Designing a helical minibinder against a Xanthomonadales polysaccharide deacetylase

The site on this polysaccharide deacetylase family protein from Xanthomonadales mixed two kinds of chemistry. A short helix and its flanking loops presented hydrophobic side chains among arginines and exposed backbone groups. A binder had to cover the nonpolar surface without burying polar atoms that lacked hydrogen-bond partners.

Target sequence: MFLTFDDGPDPEHTPPILDLLKAHGATATFFLIGDRIDRHPEVVQRIVDEGHELGNHSWGHPFMSDLPIERQMEEIARADASLSTYDGRATHPFRPPYGVLPRNLLTRFARTGRTIAFWSYDSQDYERLPAPVLIRQVQADPPRSGDVVLMHDDNAGTIELLAGLLPEWRAQGYSVRAMPAGRA

Starting binder sequence: MDPRIKALVERLAELKKQSHEKFYEMIEEMSEDELLELILAIADNPSMKPVKIALIQVYFRRRAERRR

The two are predicted to dock like this:
Amino acid sequence: MFLTFDDGPDPEHTPPILDLLKAHGATATFFLIGDRIDRHPEVVQRIVDEGHELGNHSWGHPFMSDLPIERQMEEIARADASLSTYDGRATHPFRPPYGVLPRNLLTRFARTGRTIAFWSYDSQDYERLPAPVLIRQVQADPPRSGDVVLMHDDNAGTIELLAGLLPEWRAQGYSVRAMPAGRA
Amino acid sequence: MDPRIKALVERLAELKKQSHEKFYEMIEEMSEDELLELILAIADNPSMKPVKIALIQVYFRRRAERRR
């Protein structure tokens, strides 16, 4: 399975998640918000240093549908520029804020060979449910091989969820990894 | 909406409720042109957001894999 986190870096919640990933030999892709990257450079540097992948979650986390195409592309390009200082890549997979993808942005990415990086499994870690309940829900209908799992690293509940799930996934023989990095 | 596209959307919505495996099996059998046609057909339907996300995920994943 491919583990992914939205809405970081978060100086309180991202480091404990990185600790858990390291303890279990796991990597993930982090879809970072551009203005938070600039505020928390040490957290972003640690993400890269510990072998994780970076993704783009826009600069200011707007609804892309509220912006004209040129402002959508500016949001994305600005976040890519901040990410590039850490991994040297000019572009990154883009995950739209709120899961909202306007038609013209879809078309632009398809024509230019860039990647929209959604998910195939929603952990529901952002729901206001106790961690034991979320753990049981995931155990009842678990991610499969090749699933892209959505989580959020700005949330304390996600730390407890991963602490409960990650040991079990590793014991079951799941590879828990970052999404494959693109060559271009 | 084209009745053929409407029928495909309804079938995908039903499979989403029933079986994760069968839902993705149906999507993975579609061509890139069919995926894009469905994505655009449901683009403005909020109730279809989970189906749209899944279609977009497969569409761009395959394009990225071809570039590797």
């Amino acid at each position: 399975m491919f583990l992914t986190f939205d809405d970081g870096p978060d100086p309180e919640h991202t480091p404990p998640i990185l600790d858990l990933l390291k303890a279990h030999g796991a990597t993930a892709t982090f879809f970072l918000i551009g203005d938070r990257i600039d505020r928390h450079p040490e957290v972003v540097q640690r993400i890269v240093d510990e072998g994780h992948e970076l993704g783009n979650h826009s600069w200011g986390h707007p609804f892309m549908s509220d912006l004209p195409i040129e402002r959508q592309m500016e949001e994305i390009a600005r976040a890519d520029a901040s990410l590039s200082t850490y991994d040297g890549r000019a572009t990154h997979p883009f995950r739209p804020p709120y899961g909202v993808l306007p038609r013209n942005l879809l078309t632009r990415f398809a024509r230019t060979g860039r990647t929209i990086a959604f998910w195939s499994y929603d952990s529901q870690d952002y729901e206001r449910l106790p961690a034991p309940v979320l753990i049981r829900q995931v155990q009842a209908d678990p991610p499969r091989s090749g699933d892209v799992v959505l989580m959020h690293d700005d949330n304390a509940g996600t730390i407890e969820l991963l602490a409960g799930l990650l040991p079990e996934w590793r014991a079951q023989g799941y590879s828990v990894r970052a999404m494959p990095a693109g060559r271009a | 909406m084209d009745p053929r596209i409407k029928a495909l959307v309804e079938r995908l919505a039903e499979l989403k409720k029933q079986s994760h495996e069968k839902f993705y099996e149906m999507i993975e059998e579609m061509s890139e042109d069919e995926l894009l046609e469905l994505i655009l057909a449901i683009a403005d339907n909020p109730s279809m957001k989970p189906v749209k996300i899944a279609l977009i995920q497969v569409y761009f994943r395959r394009r990225a894999e071809r570039r590797r």

All structures and binding effects described here came from a computational model, and none was measured. Each variant was compared with the parent, the best design up to that point. The binder had 68 residues, so every higher residue number belongs to the target, and all edits were to the binder.

The first variant, Lys49→Asn + Ala64→Ile + Arg68→Lys, was strongly disfavored by the calculation. In the parent, Lys49 of helix 4 hydrogen-bonded to the target's Tyr98 backbone and lay against Gly99. Ala64 grazed Thr115, and the terminal Arg68 bonded to the Pro180 backbone. The shorter Asn may have lacked the reach of Lys, but the variant could not be placed reliably on the target, leaving the cause open.

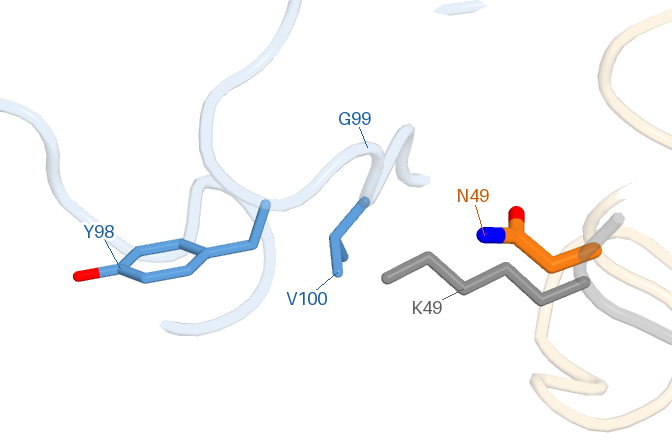
Lys49→Asn is shown near target Tyr98, Gly99 and Val100, with the old side chain gray, the new one orange and target residues blue. These views use one predicted model apiece and draw its polar contacts as dashes; only those that persist from model to model count as bonds in the text.

Tyr24→Met + Arg63→Leu + Arg68→Glu left the modelled interaction about as strong as before, and the parent was kept. Met24 in helix 2 still rested on the target's Ser120, and Leu63 in helix 4 on Ala110, but neither could form its predecessor's backbone hydrogen bond. Glu68 gave up the bond to Pro180. Those bonds were apparently dispensable in this parent, or were offset by new contacts from binder His20 to Tyr121 and Asp141.

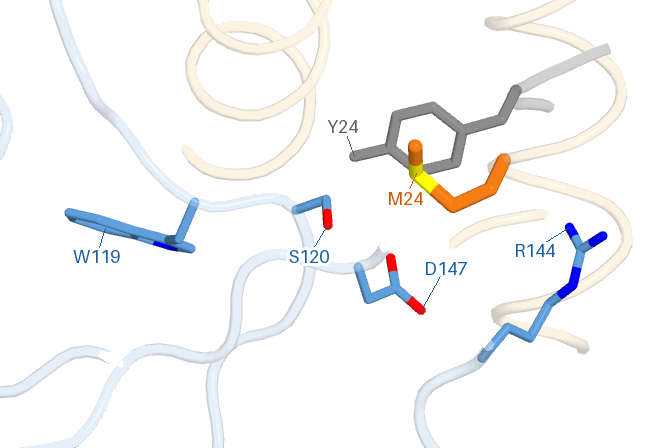
Tyr24→Met is shown with target Trp119, Ser120, Arg144 and Asp147.

His20→Asn + Lys49→Trp + Arg67→Ser underperformed badly in silico. His20 in helix 2 had leaned on the target's Arg144 and hydrogen-bonded to Asp147, while Arg67, near the end of helix 4, had bonded to the Gly113 backbone. Both became smaller, and a bulky indole replaced the flexible lysine beside Gly99. No dependable complex emerged to separate these effects.

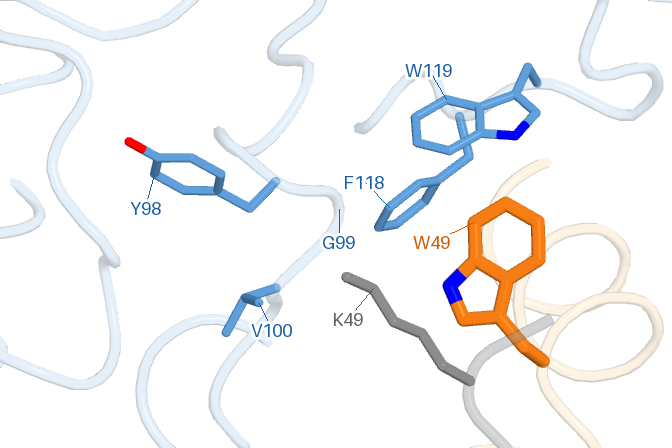
Lys49→Trp is shown with target Tyr98, Gly99, Val100, Phe118 and Trp119.

With Tyr24→Asp + Leu36→Pro + Phe60→Ala, the modelled interaction became far weaker, and the binder's position was uncertain. Phe60 in helix 4 had covered the target's Phe109, Ala110, Thr115 and Ile116, a surface too broad for a methyl group. Proline could also have distorted helix 3, and Asp24 removed the ring that lay on Ser120.

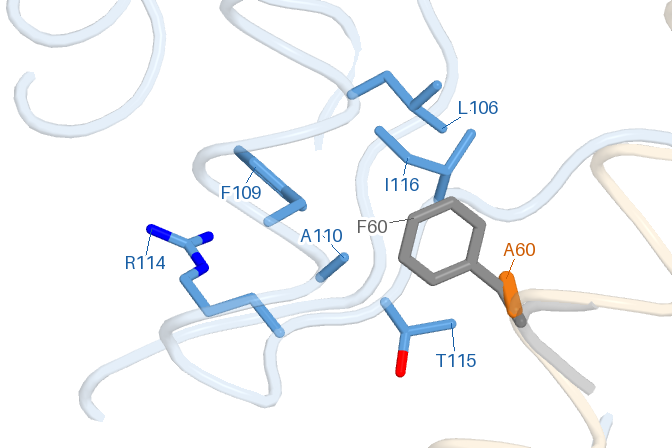
Phe60→Ala is overlaid on the parent's pose, with target Leu106, Phe109, Ala110, Thr115 and Ile116.

Ile39→Ala + Ile53→Phe + Gln57→Asn was favored by the calculation and became the parent. In helix 4, Phe53 retained the isoleucine's contacts with target Phe118 and Trp119 and extended to Gly99, plausibly because a flat ring suited this aromatic patch. Asn57 let go of Trp119 but kept the hydrogen bond to the Phe118 backbone. Ala39 in helix 3, like Ile before it, only brushed Leu106. Elsewhere, binder Leu36 gained packing on Ala110 and Leu40 on Leu106, while His20 and Tyr24 lost their bonds to Asp147 and Ser120. No edit could be credited alone.

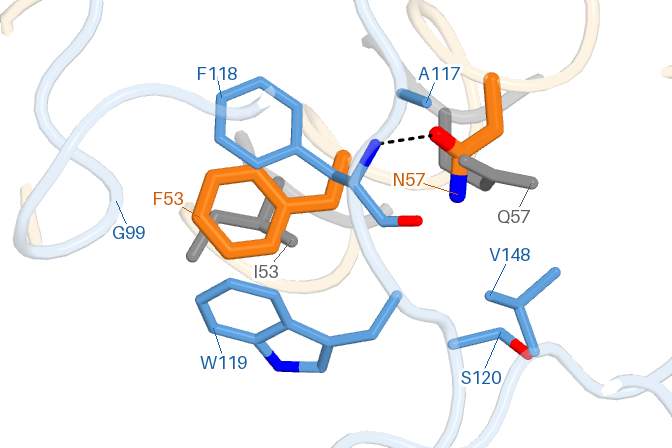
Gln57→Asn and Ile53→Phe are shown with target Gly99, Phe118, Trp119 and Ser120.

The calculation heavily disfavored Lys49→Tyr + Phe53→Tyr + Phe60→Arg and found no convincing arrangement of the two proteins. Lys49 by then only skimmed the target, but both phenylalanines were well engaged, with Phe60 also touching Leu106. Adding a hydroxyl at 53 and a charge at 60 probably carried a cost in desolvation against these largely nonpolar surfaces.

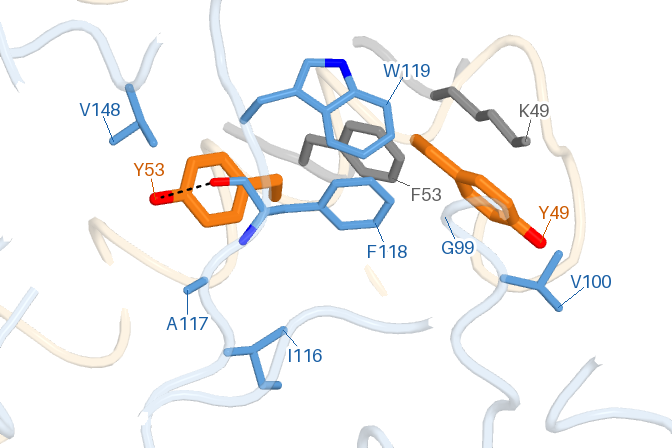
Phe53→Tyr and Lys49→Tyr are shown with target Gly99, Val100, Phe118 and Trp119.

His20→Gln + Asn57→Tyr + Arg63→Tyr also fell far below the parent in silico. His20 had touched Arg144, Asn57 had hydrogen-bonded to the target backbone at Phe118, and Arg63 had done so at Ala110 and Thr112. Rigid phenol rings were unlikely to reproduce those bonds, although no trustworthy model of the complex was available to check.

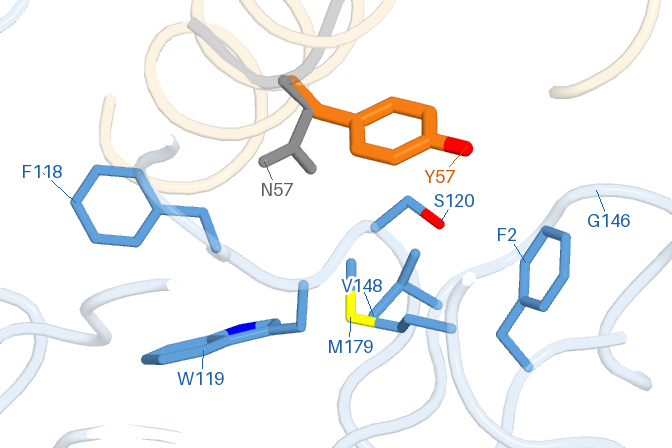
Asn57→Tyr is shown with target Phe118, Trp119, Ser120 and Val148.

His20→Asp + Ala41→Thr + Phe60→Thr made the modelled interaction much weaker, with no well-defined binding mode. Ala41 in helix 3 had scarcely met the target's Arg103, and His20 lay against Arg144 alone. The likeliest loss was at 60, where a small, polar threonine could not span the surface from Leu106 to Ile116.

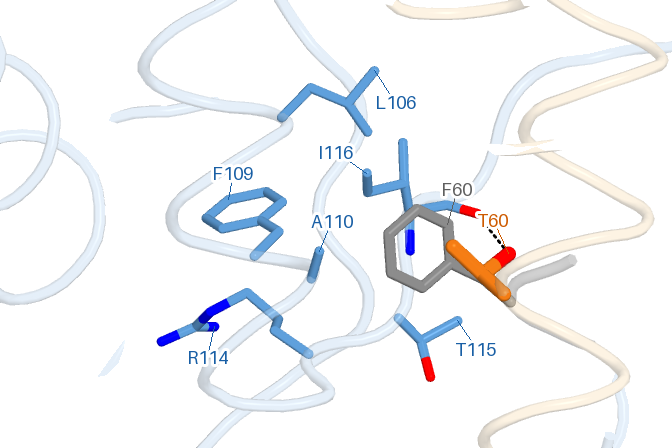
Phe60→Thr is shown with target Leu106, Phe109, Ala110, Thr115 and Ile116.

Leu40→His + Phe60→Tyr + Arg67→His was disfavored by a wide margin, and its computed placement was unreliable. Leu40 in helix 3 had packed against the target's Arg103 and Leu106, and Arg67 had bonded to the Gly113 backbone. Tyr preserved the ring at 60, but both it and His40 brought polar atoms to hydrophobic contacts. Either could have been responsible, as could the shorter side chain at 67.

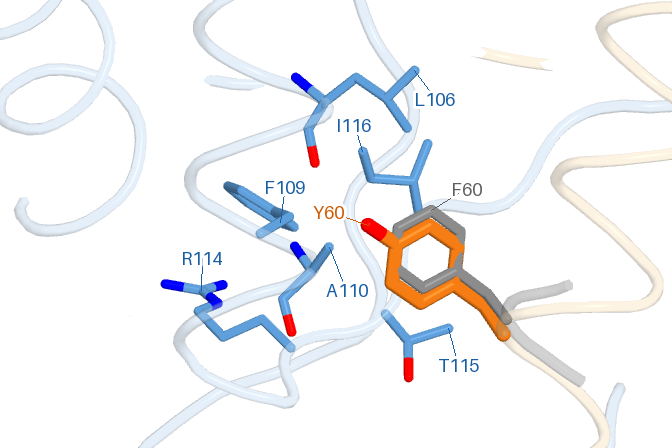
Phe60→Tyr is shown with target Leu106, Phe109, Ala110, Thr115 and Ile116.

Ala43→Val + Asp44→Glu + Ala64→Asp outperformed the parent in silico and was carried forward. In the loop after helix 3, Ala43 had touched only the target's Arg103, whereas the branched Val43 also reached Leu101 and Leu106. Asp44 had barely met Arg103, but Glu44, one methylene longer, lay against Pro102 and Arg103 and hydrogen-bonded to the Arg103 backbone. Asp64 in helix 4 turned a glancing contact with Thr115 into a hydrogen bond, and the neighboring Arg63 added bonds to the Phe109 and Arg114 backbone. All three edits added contacts, so the gain may have been shared.

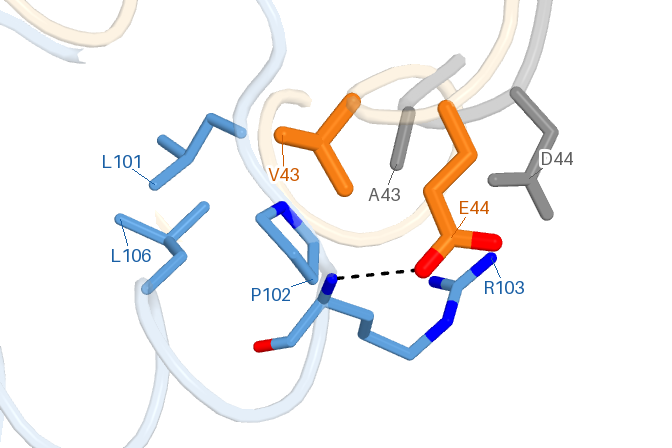
Ala43→Val and Asp44→Glu are shown with target Leu101, Pro102, Arg103 and Leu106.

The modelled interaction weakened sharply with Val43→Ala + Ile56→Leu + Phe60→Trp, which found no clear position on the target. Ala43 undid the valine's added reach. Ile56 in helix 4 had fitted against target Leu106, Ile116 and Phe118; Leu moved its branch point, and Trp enlarged the adjacent ring. All three replacements were hydrophobic, suggesting that shape mattered as well as nonpolar character.

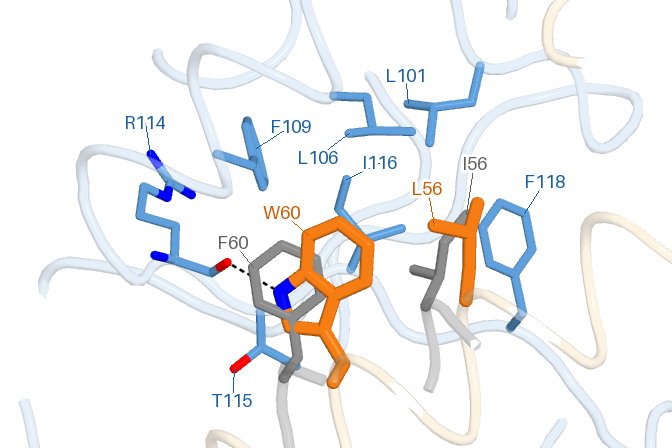
Phe60→Trp and Ile56→Leu are shown with target Leu101, Leu106, Phe109, Ile116 and Phe118.

Leu36→Glu + Glu44→Arg + Arg63→Gly greatly underperformed in silico and yielded no credible complex. Leu36 had covered the target's Leu106 and Ala110, a poor setting for a carboxylate. Arg44 put a positive charge where Glu had met Arg103. Gly63 removed a side chain that bonded to Thr115 and four backbone positions, and may also have loosened helix 4.

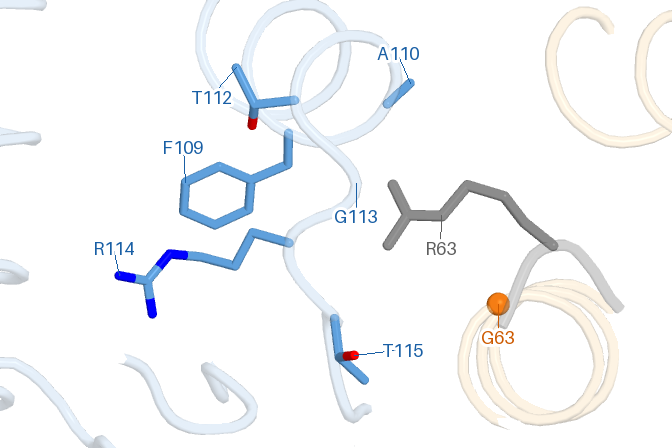
Arg63→Gly is shown with target Phe109, Thr112, Gly113, Arg114 and Thr115.

His20→Glu + Leu40→Gln + Glu44→Val was strongly disfavored by the calculation. Gln40 kept the leucine's contact with target Leu106 and added hydrogen bonds to Thr107 and the Arg103 backbone. However, Val44 made no lasting contact with the target, and Glu20 only grazed Arg144. The new bonds evidently did not make up for the loss of Glu44, the change at 20 or the cost of burying an amide.

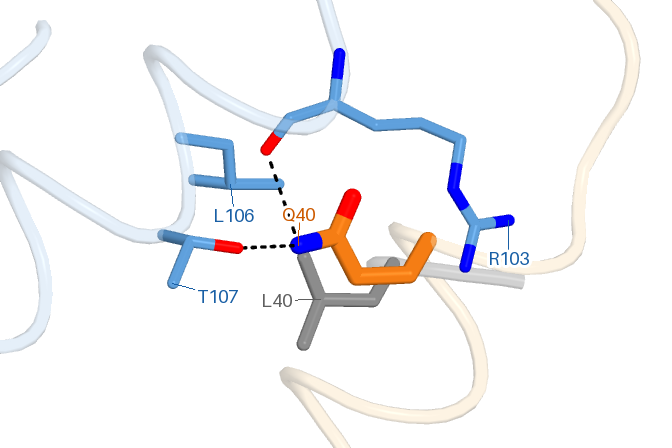
Leu40→Gln is shown with target Arg103, Leu106 and Thr107.

For Ala39→Glu + Val43→Leu + Glu44→Ser, the modelled interaction was again far weaker. Leu43 touched the same three target residues as Val, and Glu39 stayed at the edge of Leu106. Ser44, apparently too short, lost the hold on Pro102 and Arg103. Binder Ile56 also lost Leu106, and Arg63 its bond to Phe109, so the larger leucine may have shifted the fit.

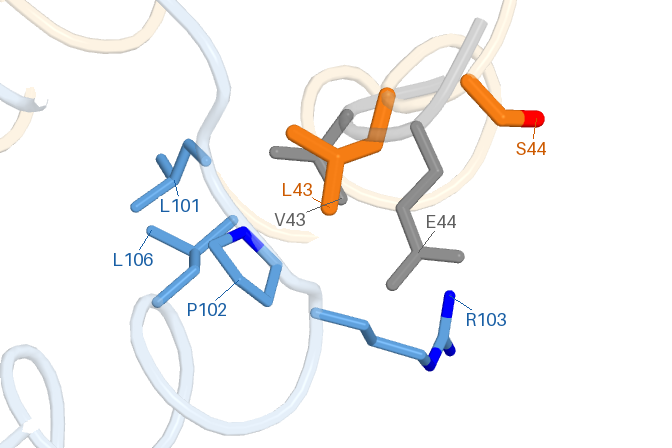
Val43→Leu and Glu44→Ser are shown with target Leu101, Pro102, Arg103 and Leu106.

His20→Asp + Arg63→Trp + Arg68→Val underperformed in silico, by a clear but more moderate margin. Trp63 rested on the target's Gly113 and Arg183 but made none of the arginine's hydrogen bonds. Asp20 hardly touched Arg144, and Val68 lost an already faint contact. Since Leu63 had been tolerated in an earlier variant, Arg63 may have gained importance once its network grew, though the other edits could have contributed.

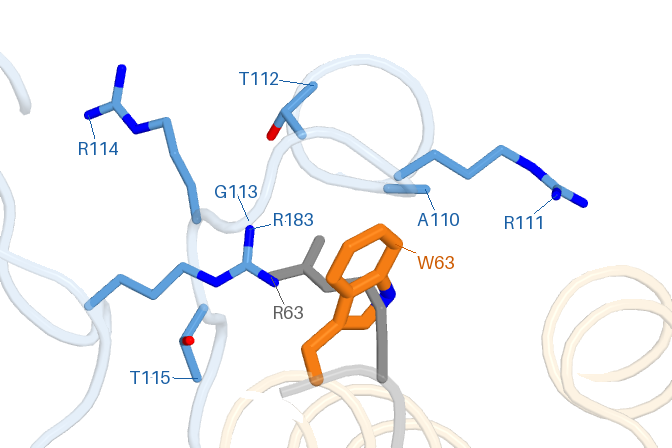
Arg63→Trp is shown with target Thr112, Gly113, Arg114, Thr115 and Arg183.

The calculation strongly disfavored His20→Trp + Ala41→Glu + Asn57→Glu. Trp20 only skimmed the target's Arg144, and Glu41 engaged Arg103 no more than Ala had. Glu57 lost both the packing and the backbone hydrogen bond at Phe118. Asn and Gln had each made that bond, suggesting a need for the amide's hydrogen-bond donor, which a carboxylate lacks.

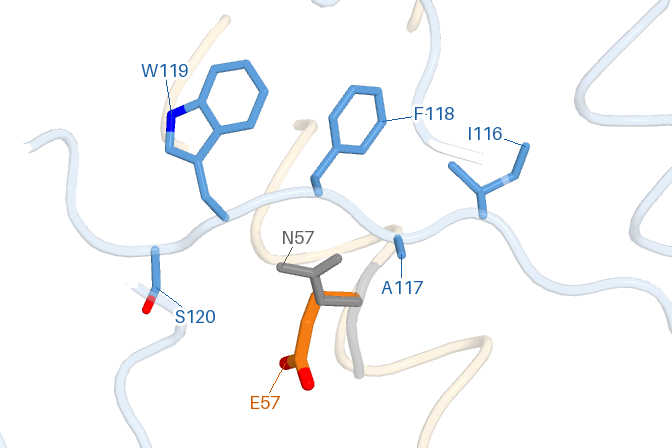
Asn57→Glu is shown with target Ile116, Ala117, Phe118, Trp119 and Ser120.

Leu40→Asp + Ala41→Gln + Asn57→His weakened the modelled interaction greatly. Asp40 formed a salt bridge with target Arg103 but gave up Leu106, and Gln41 made no persistent contact. His57 spread over Phe118, Trp119, Ser120 and Val148 without the backbone hydrogen bond. Binder His20 and Tyr24 regained their original bonds, yet these additions seemed a poor exchange for the leucine's packing and the amide's bond.

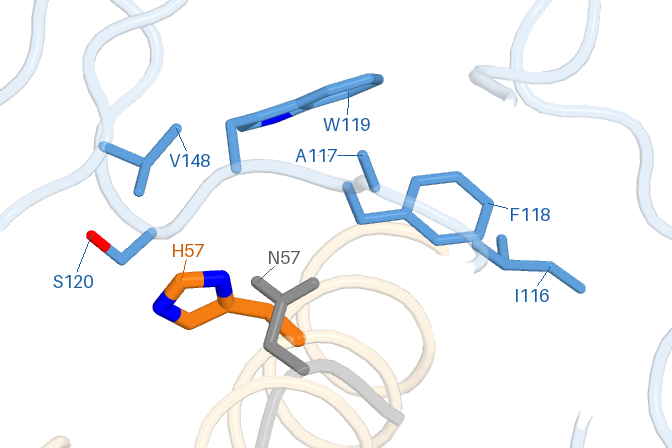
Asn57→His is shown with target Phe118, Trp119, Ser120 and Val148.

The best design overall carried Ile39→Ala + Ala43→Val + Asp44→Glu + Ile53→Phe + Gln57→Asn + Ala64→Asp. It far outperformed the starting binder in silico, and its interface was predicted with confidence.

Final binder sequence: MDPRIKALVERLAELKKQSHEKFYEMIEEMSEDELLELALAIVENPSMKPVKFALINVYFRRRDERRR

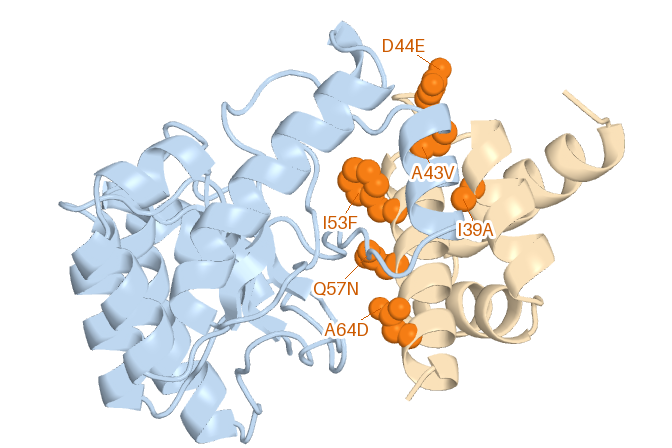
The final complex is shown with the target pale blue, the binder pale orange and the side chains that differ from the start as orange spheres.

Because edits always came in threes, preferences at single positions remain inferences. The predictions favored a closely fitted hydrophobic center, with binder Leu36, Leu40, Val43, Ile56 and Phe60 gathered around the target's Leu106, and Phe53 against Phe118 and Trp119. Every variant that replaced Phe60, even with Tyr or Trp, was strongly disfavored.

Around that center, the predictions favored polar side chains that reached the target's backbone: Glu at 44 for Arg103, an amide at 57 for Phe118, and Arg at 63 for the stretch from Phe109 to Arg114, with Asp64 bonding to Thr115. Replacements of His20 or Lys49 appeared only in disfavored variants, although their modest contacts did not explain why, whereas the hydrogen bonds from Tyr24 and Arg68 seemed expendable. On these predictions, the changes to avoid were polar or charged residues in the hydrophobic center, rings in place of backbone-bonding side chains, and any trade of packing at Leu106 for a salt bridge to Arg103.